An aspartate in a loop sat at the heart of the chosen site on the target, a probable uroporphyrin-III C-methyltransferase from Actinomycetes. The binder was a 119-residue nanobody. Nothing here was measured: the complexes were predicted, and each effect on binding was computed from the modelled interface.

Target sequence: MQPTVVRVARVADPAGPADGVRVLVERLWPRGTARTAVVLDGWYRGLAPSDELRTWYGHDPSRFAEFAERYRAELRETDRAAALDRLRELAAGGPVTLLTASGSPAISQAAVLAEVLTGEG

Starting nanobody: EVQLVESGGGLVQAGGSLRLSCAASGFTVSNYVMGWYRQAPGKQRVVVASIYRGGRTDYANSVKGRFTISRDNAKNTVYLQMNSLKPEDTAVYYCARILFFDSGDDVSWGQGTQVTVSS

Computed backbone of the complex, before any changes:
Amino acid sequence: MQPTVVRVARVADPAGPADGVRVLVERLWPRGTARTAVVLDGWYRGLAPSDELRTWYGHDPSRFAEFAERYRAELRETDRAAALDRLRELAAGGPVTLLTASGSPAISQAAVLAEVLTGEG
Amino acid sequence: EVQLVESGGGLVQAGGSLRLSCAASGFTVSNYVMGWYRQAPGKQRVVVASIYRGGRTDYANSVKGRFTISRDNAKNTVYLQMNSLKPEDTAVYYCARILFFDSGDDVSWGQGTQVTVSS
């Protein structure tokens, strides 16, 4: 098995040479972000957290551990399987960068999804 | 306005070669994943080759080793070199700009160019 490389960045960050395929993982297009300002290869909105979970989390660092647990549970639902499989196929072909609108990518859904994609392969 | 214009198709004997060209306007080819698809009569349109923003290429198994995708960023043009052609390669070939979505890829197409390989 080849190692999977999945990176996390903010949607507004400039693309870097190591980014590979850049995929947005937000349910809605980020507010205040012009499409022409973003280097984007894809958009997997169905893998974003539910609106209910996102609203509850509110980007509160003290809630991240519970958020991550609940988001992993959402990702295990059967209606996510095809989207996860397609994203894994992209990552098997080379590096993938998950883009988020969060100001703190390390405690974002993108960070959790990156762990799911690379966690024990 | 986005336009993709394919050229270079034609009739060729089995074992022969053709080079397809795709002139793009309205966008810069090096900023997107570009590809070649083909559609044989009565069949679905399928990808045969892709070239990624950084230059990585992918090929369908049926054409690997025979087809080469490339691009010339100065001419904003994508190419498909097709060698060792077989009758089963007969199809309309489409140049494509590709975005990856979970609901299915978003593909912008040219009008296509016919390739016919006679036995």

Numbering ran sequentially along each chain, without an antibody scheme. In the starting model, the binder's CDR2 and CDR3 loops met around that aspartate, target Asp41. Each step made one mutation in the parent sequence, meaning the best design so far.

The first step, S103W, replaced a CDR3 serine that only grazed target Arg86. The variant was predicted to behave as a compromised binder. It could not be placed reliably on the target, so the idea that tryptophan was too bulky for this edge remained an inference.

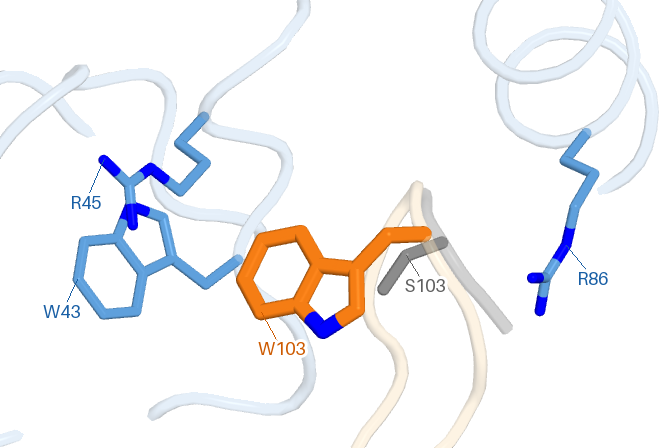
S103W, with the old side chain in gray, the new one in orange, and target Trp43, Arg45 and Arg86 in blue. Only one of the repeated predictions is pictured each time, with dashes for its possible hydrogen bonds; the text follows the consensus of the predictions, so the two can differ.

R56E changed a CDR2 arginine that lay against target Gly93 and hydrogen-bonded to its backbone. Predicted binding fell far below that of the parent sequence, and no dependable pose emerged. Arginine can donate hydrogen bonds to backbone carbonyls, whereas glutamate would probably be repelled by those exposed at a helix end.

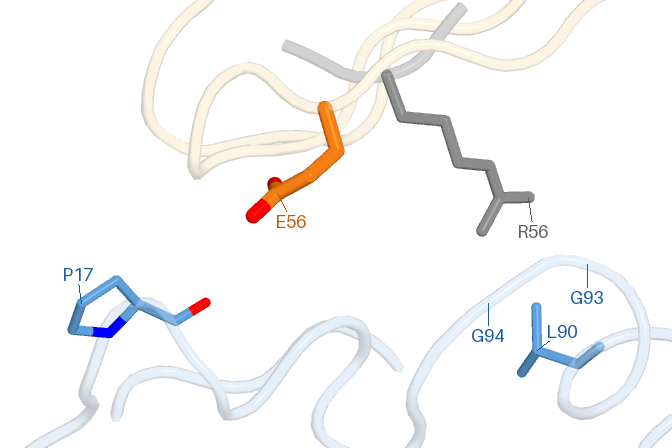
R56E beside target Pro17, Leu90, Gly93 and Gly94.

R53L removed another CDR2 arginine. On the target, it had formed a salt bridge with Asp41, touched Val39 and bonded to the Gly20 backbone, while lying near the like charge of Arg22. The mutation weakened predicted affinity and left the binding geometry uncertain. A sizeable side chain with no polar group may have been a poor neighbour for the target's aspartate.

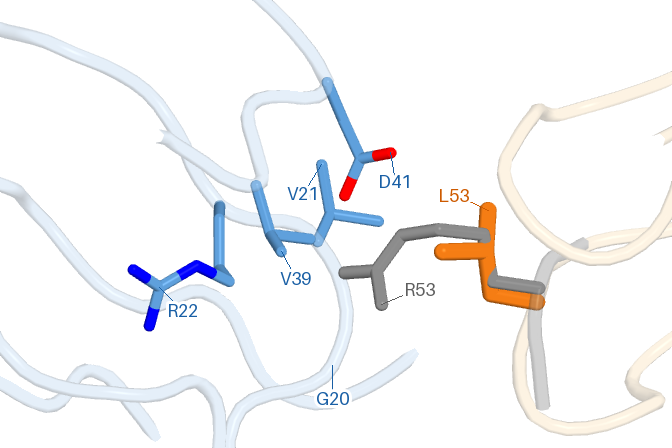
R53L laid onto the earlier design's pose, with target Gly20, Val21, Arg22, Val39 and Asp41.

D102L replaced a CDR3 aspartate that rested on target Tyr44, bonded to the backbone of target Gly46, and used its own backbone to bond to target Arg86. This variant was modelled as a severely compromised binder, with no trustworthy placement. Leucine's side chain cannot accept a hydrogen bond, so a polar anchor was probably lost.

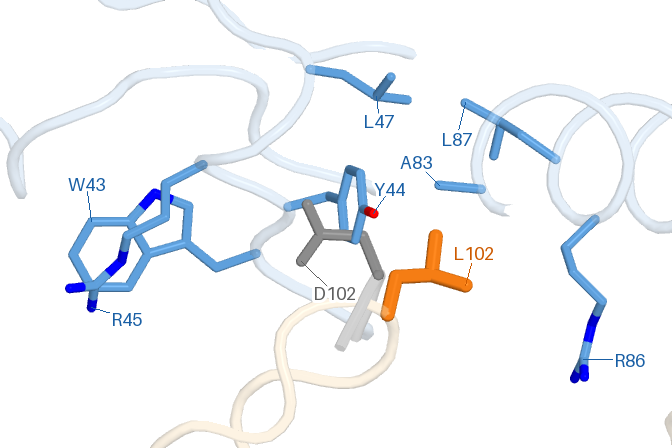
D102L among target residues including Tyr44, Arg45, Ala83 and Arg86.

G104P altered a CDR3 glycine that had no consistent contact with the target. Computed binding went down. Proline made no steady contact either, but binder Leu99 and Phe100 lost their hold on target Asp41, including a backbone hydrogen bond. New contacts from binder Val33, Tyr52 and Arg56 did not compensate. Proline's restricted backbone may have reshaped the loop.

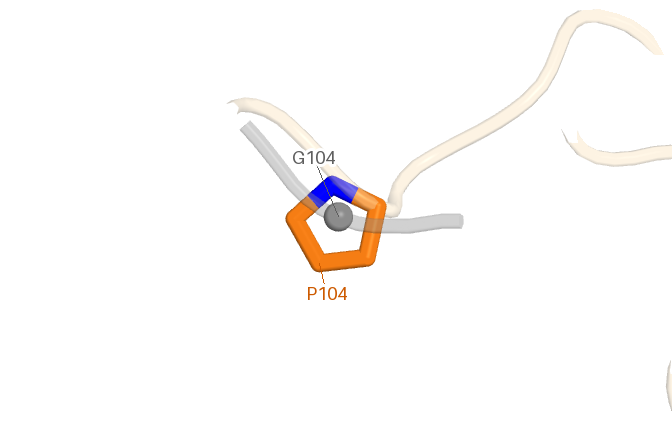
G104P, with no target residue near enough to be drawn.

R56G removed the side chain that had reached target Gly93. It lowered the expected affinity, and the model settled on no clear pose. The likely cost was the arginine's packing and hydrogen bond.

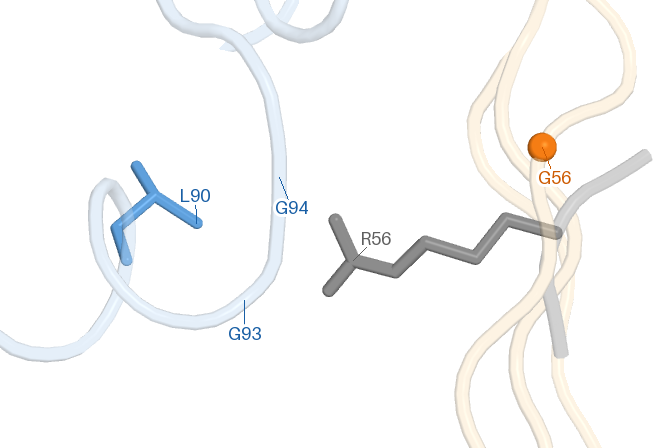
R56G with target Leu90, Gly93 and Gly94.

R56Y put an aromatic ring in place of the same arginine at target Gly93. The variant was predicted to be a poorer binder, again without a reliable placement. Bulk alone apparently could not substitute for a long, positively charged hydrogen-bond donor.

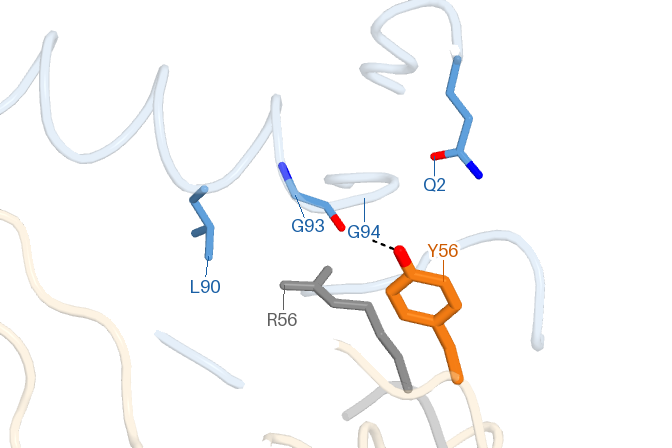
R56Y near target Gln2, Leu90, Gly93 and Gly94.

F100G stripped the ring from a CDR3 residue that nestled against target Val21, Asp41 and Leu90 and paired its backbone with those of target Asp41 and Trp43. Modelled binding dropped relative to the parent sequence, and the pose became doubtful. Glycine probably both removed hydrophobic packing and loosened the paired backbone.

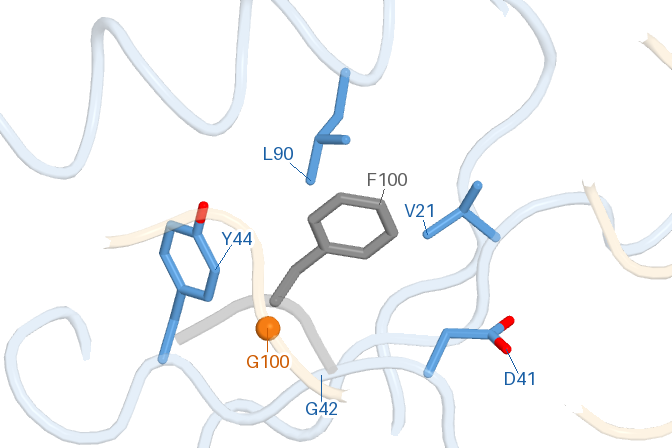
F100G laid onto the earlier design's pose, with target Val21, Asp41, Gly42, Tyr44 and Leu90.

F101W enlarged the neighbouring ring, which lay over target Gly42 and Trp43. This weakened predicted affinity. No convincing arrangement was found, though one reading was that the position had little room for a larger side chain.

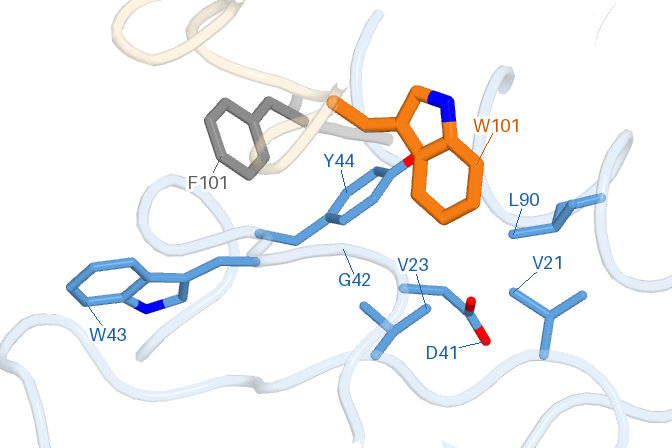
F101W with target residues including Asp41, Gly42, Trp43 and Tyr44.

R53N exchanged the arginine salt-bridged to target Asp41 for a shorter, neutral amide. In the prediction, it behaved as a binder equivalent to the parent sequence, and it was not kept. Asparagine still touched target Val39 and bonded to Asp41 through both side chain and backbone. Gains and losses elsewhere may have cancelled: binder Tyr32 reached target Arg35, for example, while binder Phe100 left target Leu90.

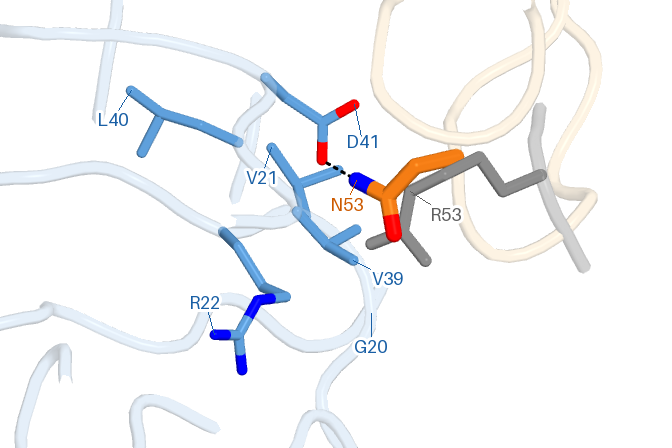
R53N facing target Gly20 to Arg22 and Val39 to Asp41.

R53H placed histidine at that same contact with target Val39 and Asp41. Predicted binding stayed flat, and the parent sequence stood. Histidine made the same kinds of hydrogen bonds as asparagine and also leaned on target Arg22. The salt bridge thus seemed replaceable by other polar contacts.

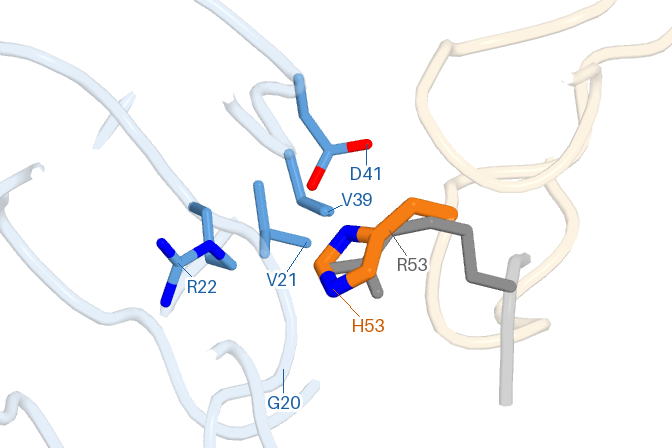
R53H with target Gly20, Val21, Arg22, Val39 and Asp41.

S103D introduced a negative charge where serine had brushed target Arg86. It left computed affinity about as it was and was not adopted. The aspartate found no stable partner, suggesting that a nearby opposite charge offered little without suitable geometry.

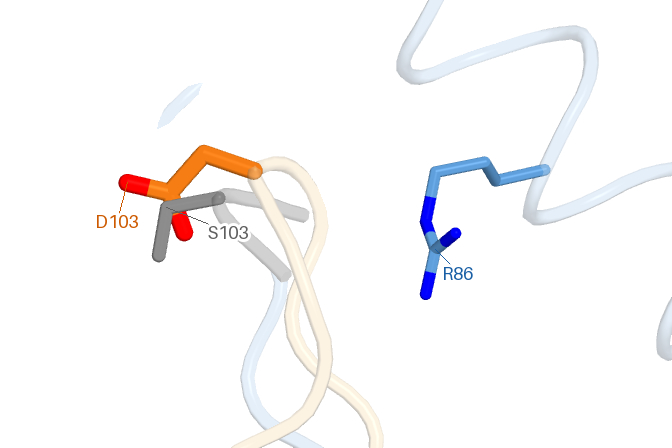
S103D and target Arg86.

F101V swapped the ring over target Gly42 and Trp43 for a small, branched side chain. The variant behaved as an improved binder in the model and became the parent sequence. Valine only skimmed target Trp43, Tyr44 and Arg86, but binder Val33, Leu99 and Asp102 gained contacts with target Asp41, Gly42 and Ala83, respectively. Taken with the tryptophan result, this suggested that less bulk let the surrounding residues settle closer.

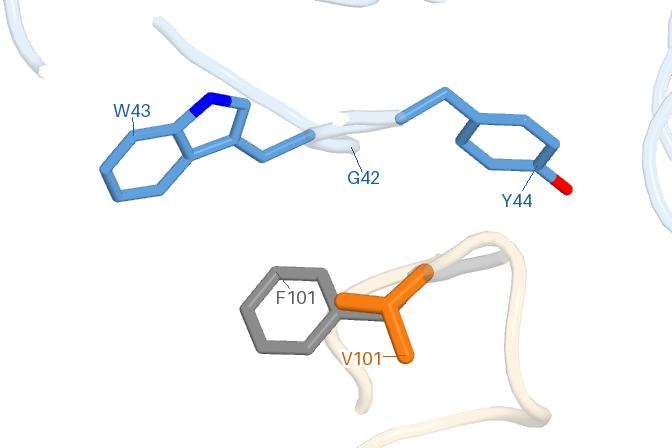
F101V beside target Gly42, Trp43 and Tyr44.

R53A, made on this new parent sequence, cut back the arginine that bridged to target Asp41 and lay near target Arg22. Predicted binding rose sharply, and the mutation was carried forward. Alanine bonded to target Asp41 through its backbone, while Asn31 in the binder's CDR1 gained hydrogen bonds to target Arg35 and Thr36 and packing against Val39. Some contacts disappeared, including the bond from binder Arg56 to target Gly93. A methyl group may have made room for CDR1 to approach. Relief of charge repulsion seemed insufficient as an explanation, since leucine, asparagine and histidine had brought no gain, although those were tried before F101V.

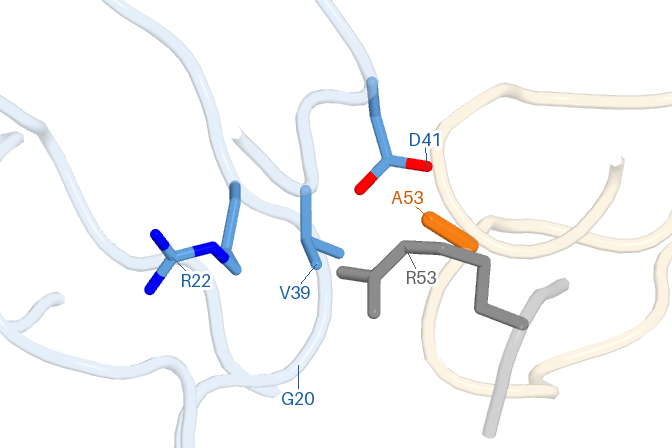
R53A with target Gly20, Arg22, Val39 and Asp41.

L99Y enlarged a CDR3 leucine seated against target Leu40, Asp41 and Gly42. The mutation greatly weakened expected affinity. Tyrosine touched the same residues, and binder Arg56 and Phe100 recovered earlier contacts, but binder Asn31 lost its links to target Arg35, Thr36 and Val39. The larger ring plausibly levered CDR1 away.

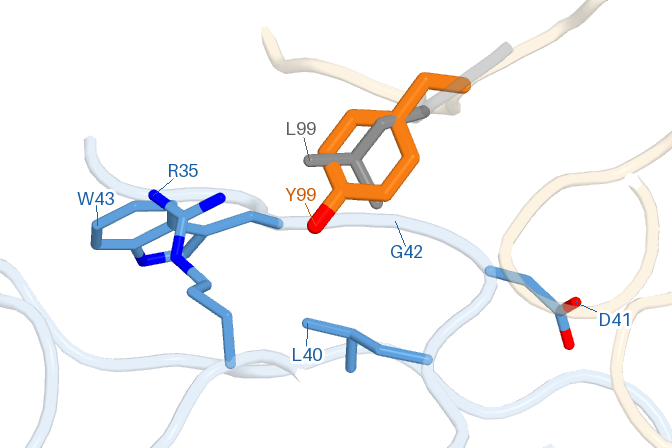
L99Y against target Arg35, Leu40, Asp41, Gly42 and Trp43.

Y32Q replaced a CDR1 tyrosine that rested against target Arg35. The variant was computed to be a weaker binder than the parent sequence. Glutamine made only glancing contact with target Leu40, binder Asn31 lost its bond to target Arg35, and binder Leu99 slipped off target Asp41. An aromatic face suits arginine and may have steadied this whole patch.

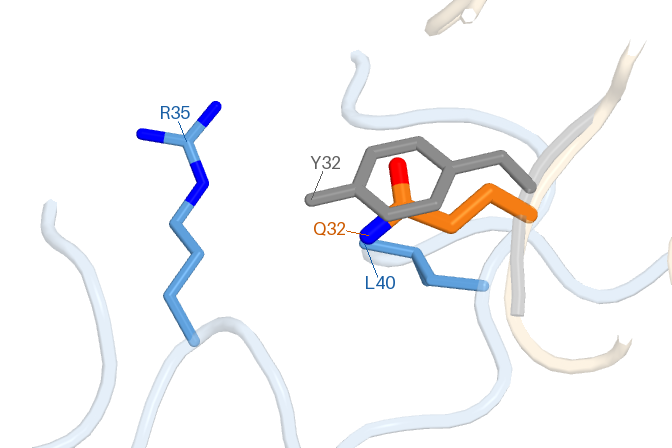
Y32Q near target Arg35 and Leu40.

D102E lengthened the aspartate that by then lay against target Tyr44 and Arg45 and bonded to the backbones of target Arg45 and Gly46. Modelled binding went down. Glutamate kept those hydrogen bonds but traded packing on target Arg45 for Ala83. The contacts did not clearly explain the loss, though the extra flexibility may have carried a cost.

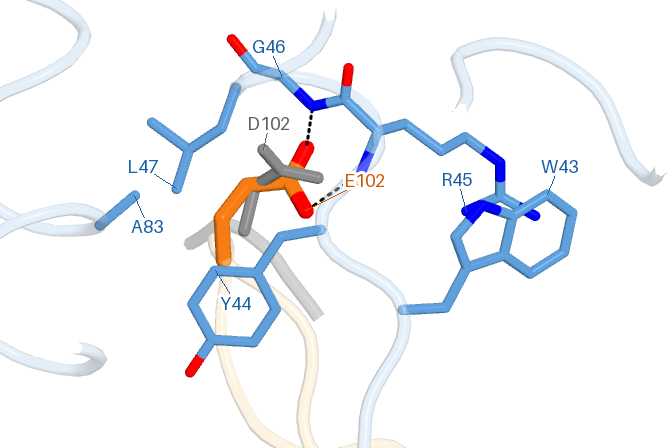
D102E beside target Trp43 to Leu47 and Ala83.

The best design overall was R53A+F101V, predicted to bind far better than the starting nanobody, with a confidently modelled interface.

Final nanobody: EVQLVESGGGLVQAGGSLRLSCAASGFTVSNYVMGWYRQAPGKQRVVVASIYAGGRTDYANSVKGRFTISRDNAKNTVYLQMNSLKPEDTAVYYCARILFVDSGDDVSWGQGTQVTVSS

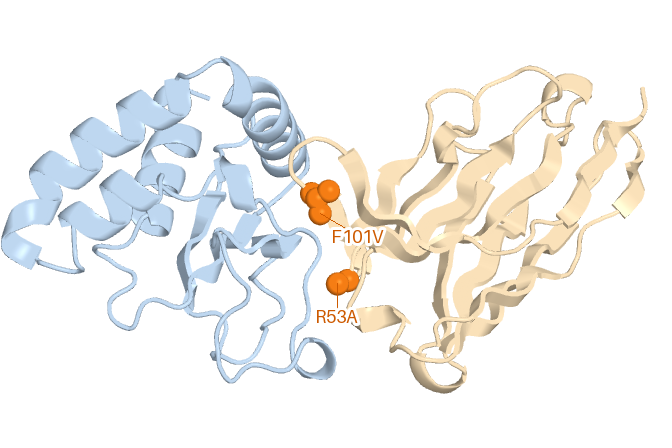
The whole final complex, with the target in pale blue, the binder in pale orange and the side chains of R53A+F101V as orange spheres.

Taken together, the predictions favored a binder that fitted closely around target Asp41 and made much use of backbone hydrogen bonds. In CDR3, that meant leucine at 99, phenylalanine at 100 to cover target Tyr44 and Leu90 while pairing with the target backbone, and the short carboxylate of Asp102 against the backbone of target Arg45 and Gly46. On one flank, binder Asn31 and an aromatic Tyr32 held the region around target Arg35. On the other, binder Arg56 met target Leu90 and Gly93. Packing by binder Val33 and Tyr52, and a salt bridge from binder Asp105 to target Arg86, completed the interface but were never tested by mutation.

The predictions also favored small side chains at binder positions 53 and 101, even at the price of direct contacts. They disfavored larger rings at 99, 101 and 103, glycine at 100 and proline at 104, with the heaviest penalties falling on glutamate at 56, tyrosine at 99 and leucine at 102.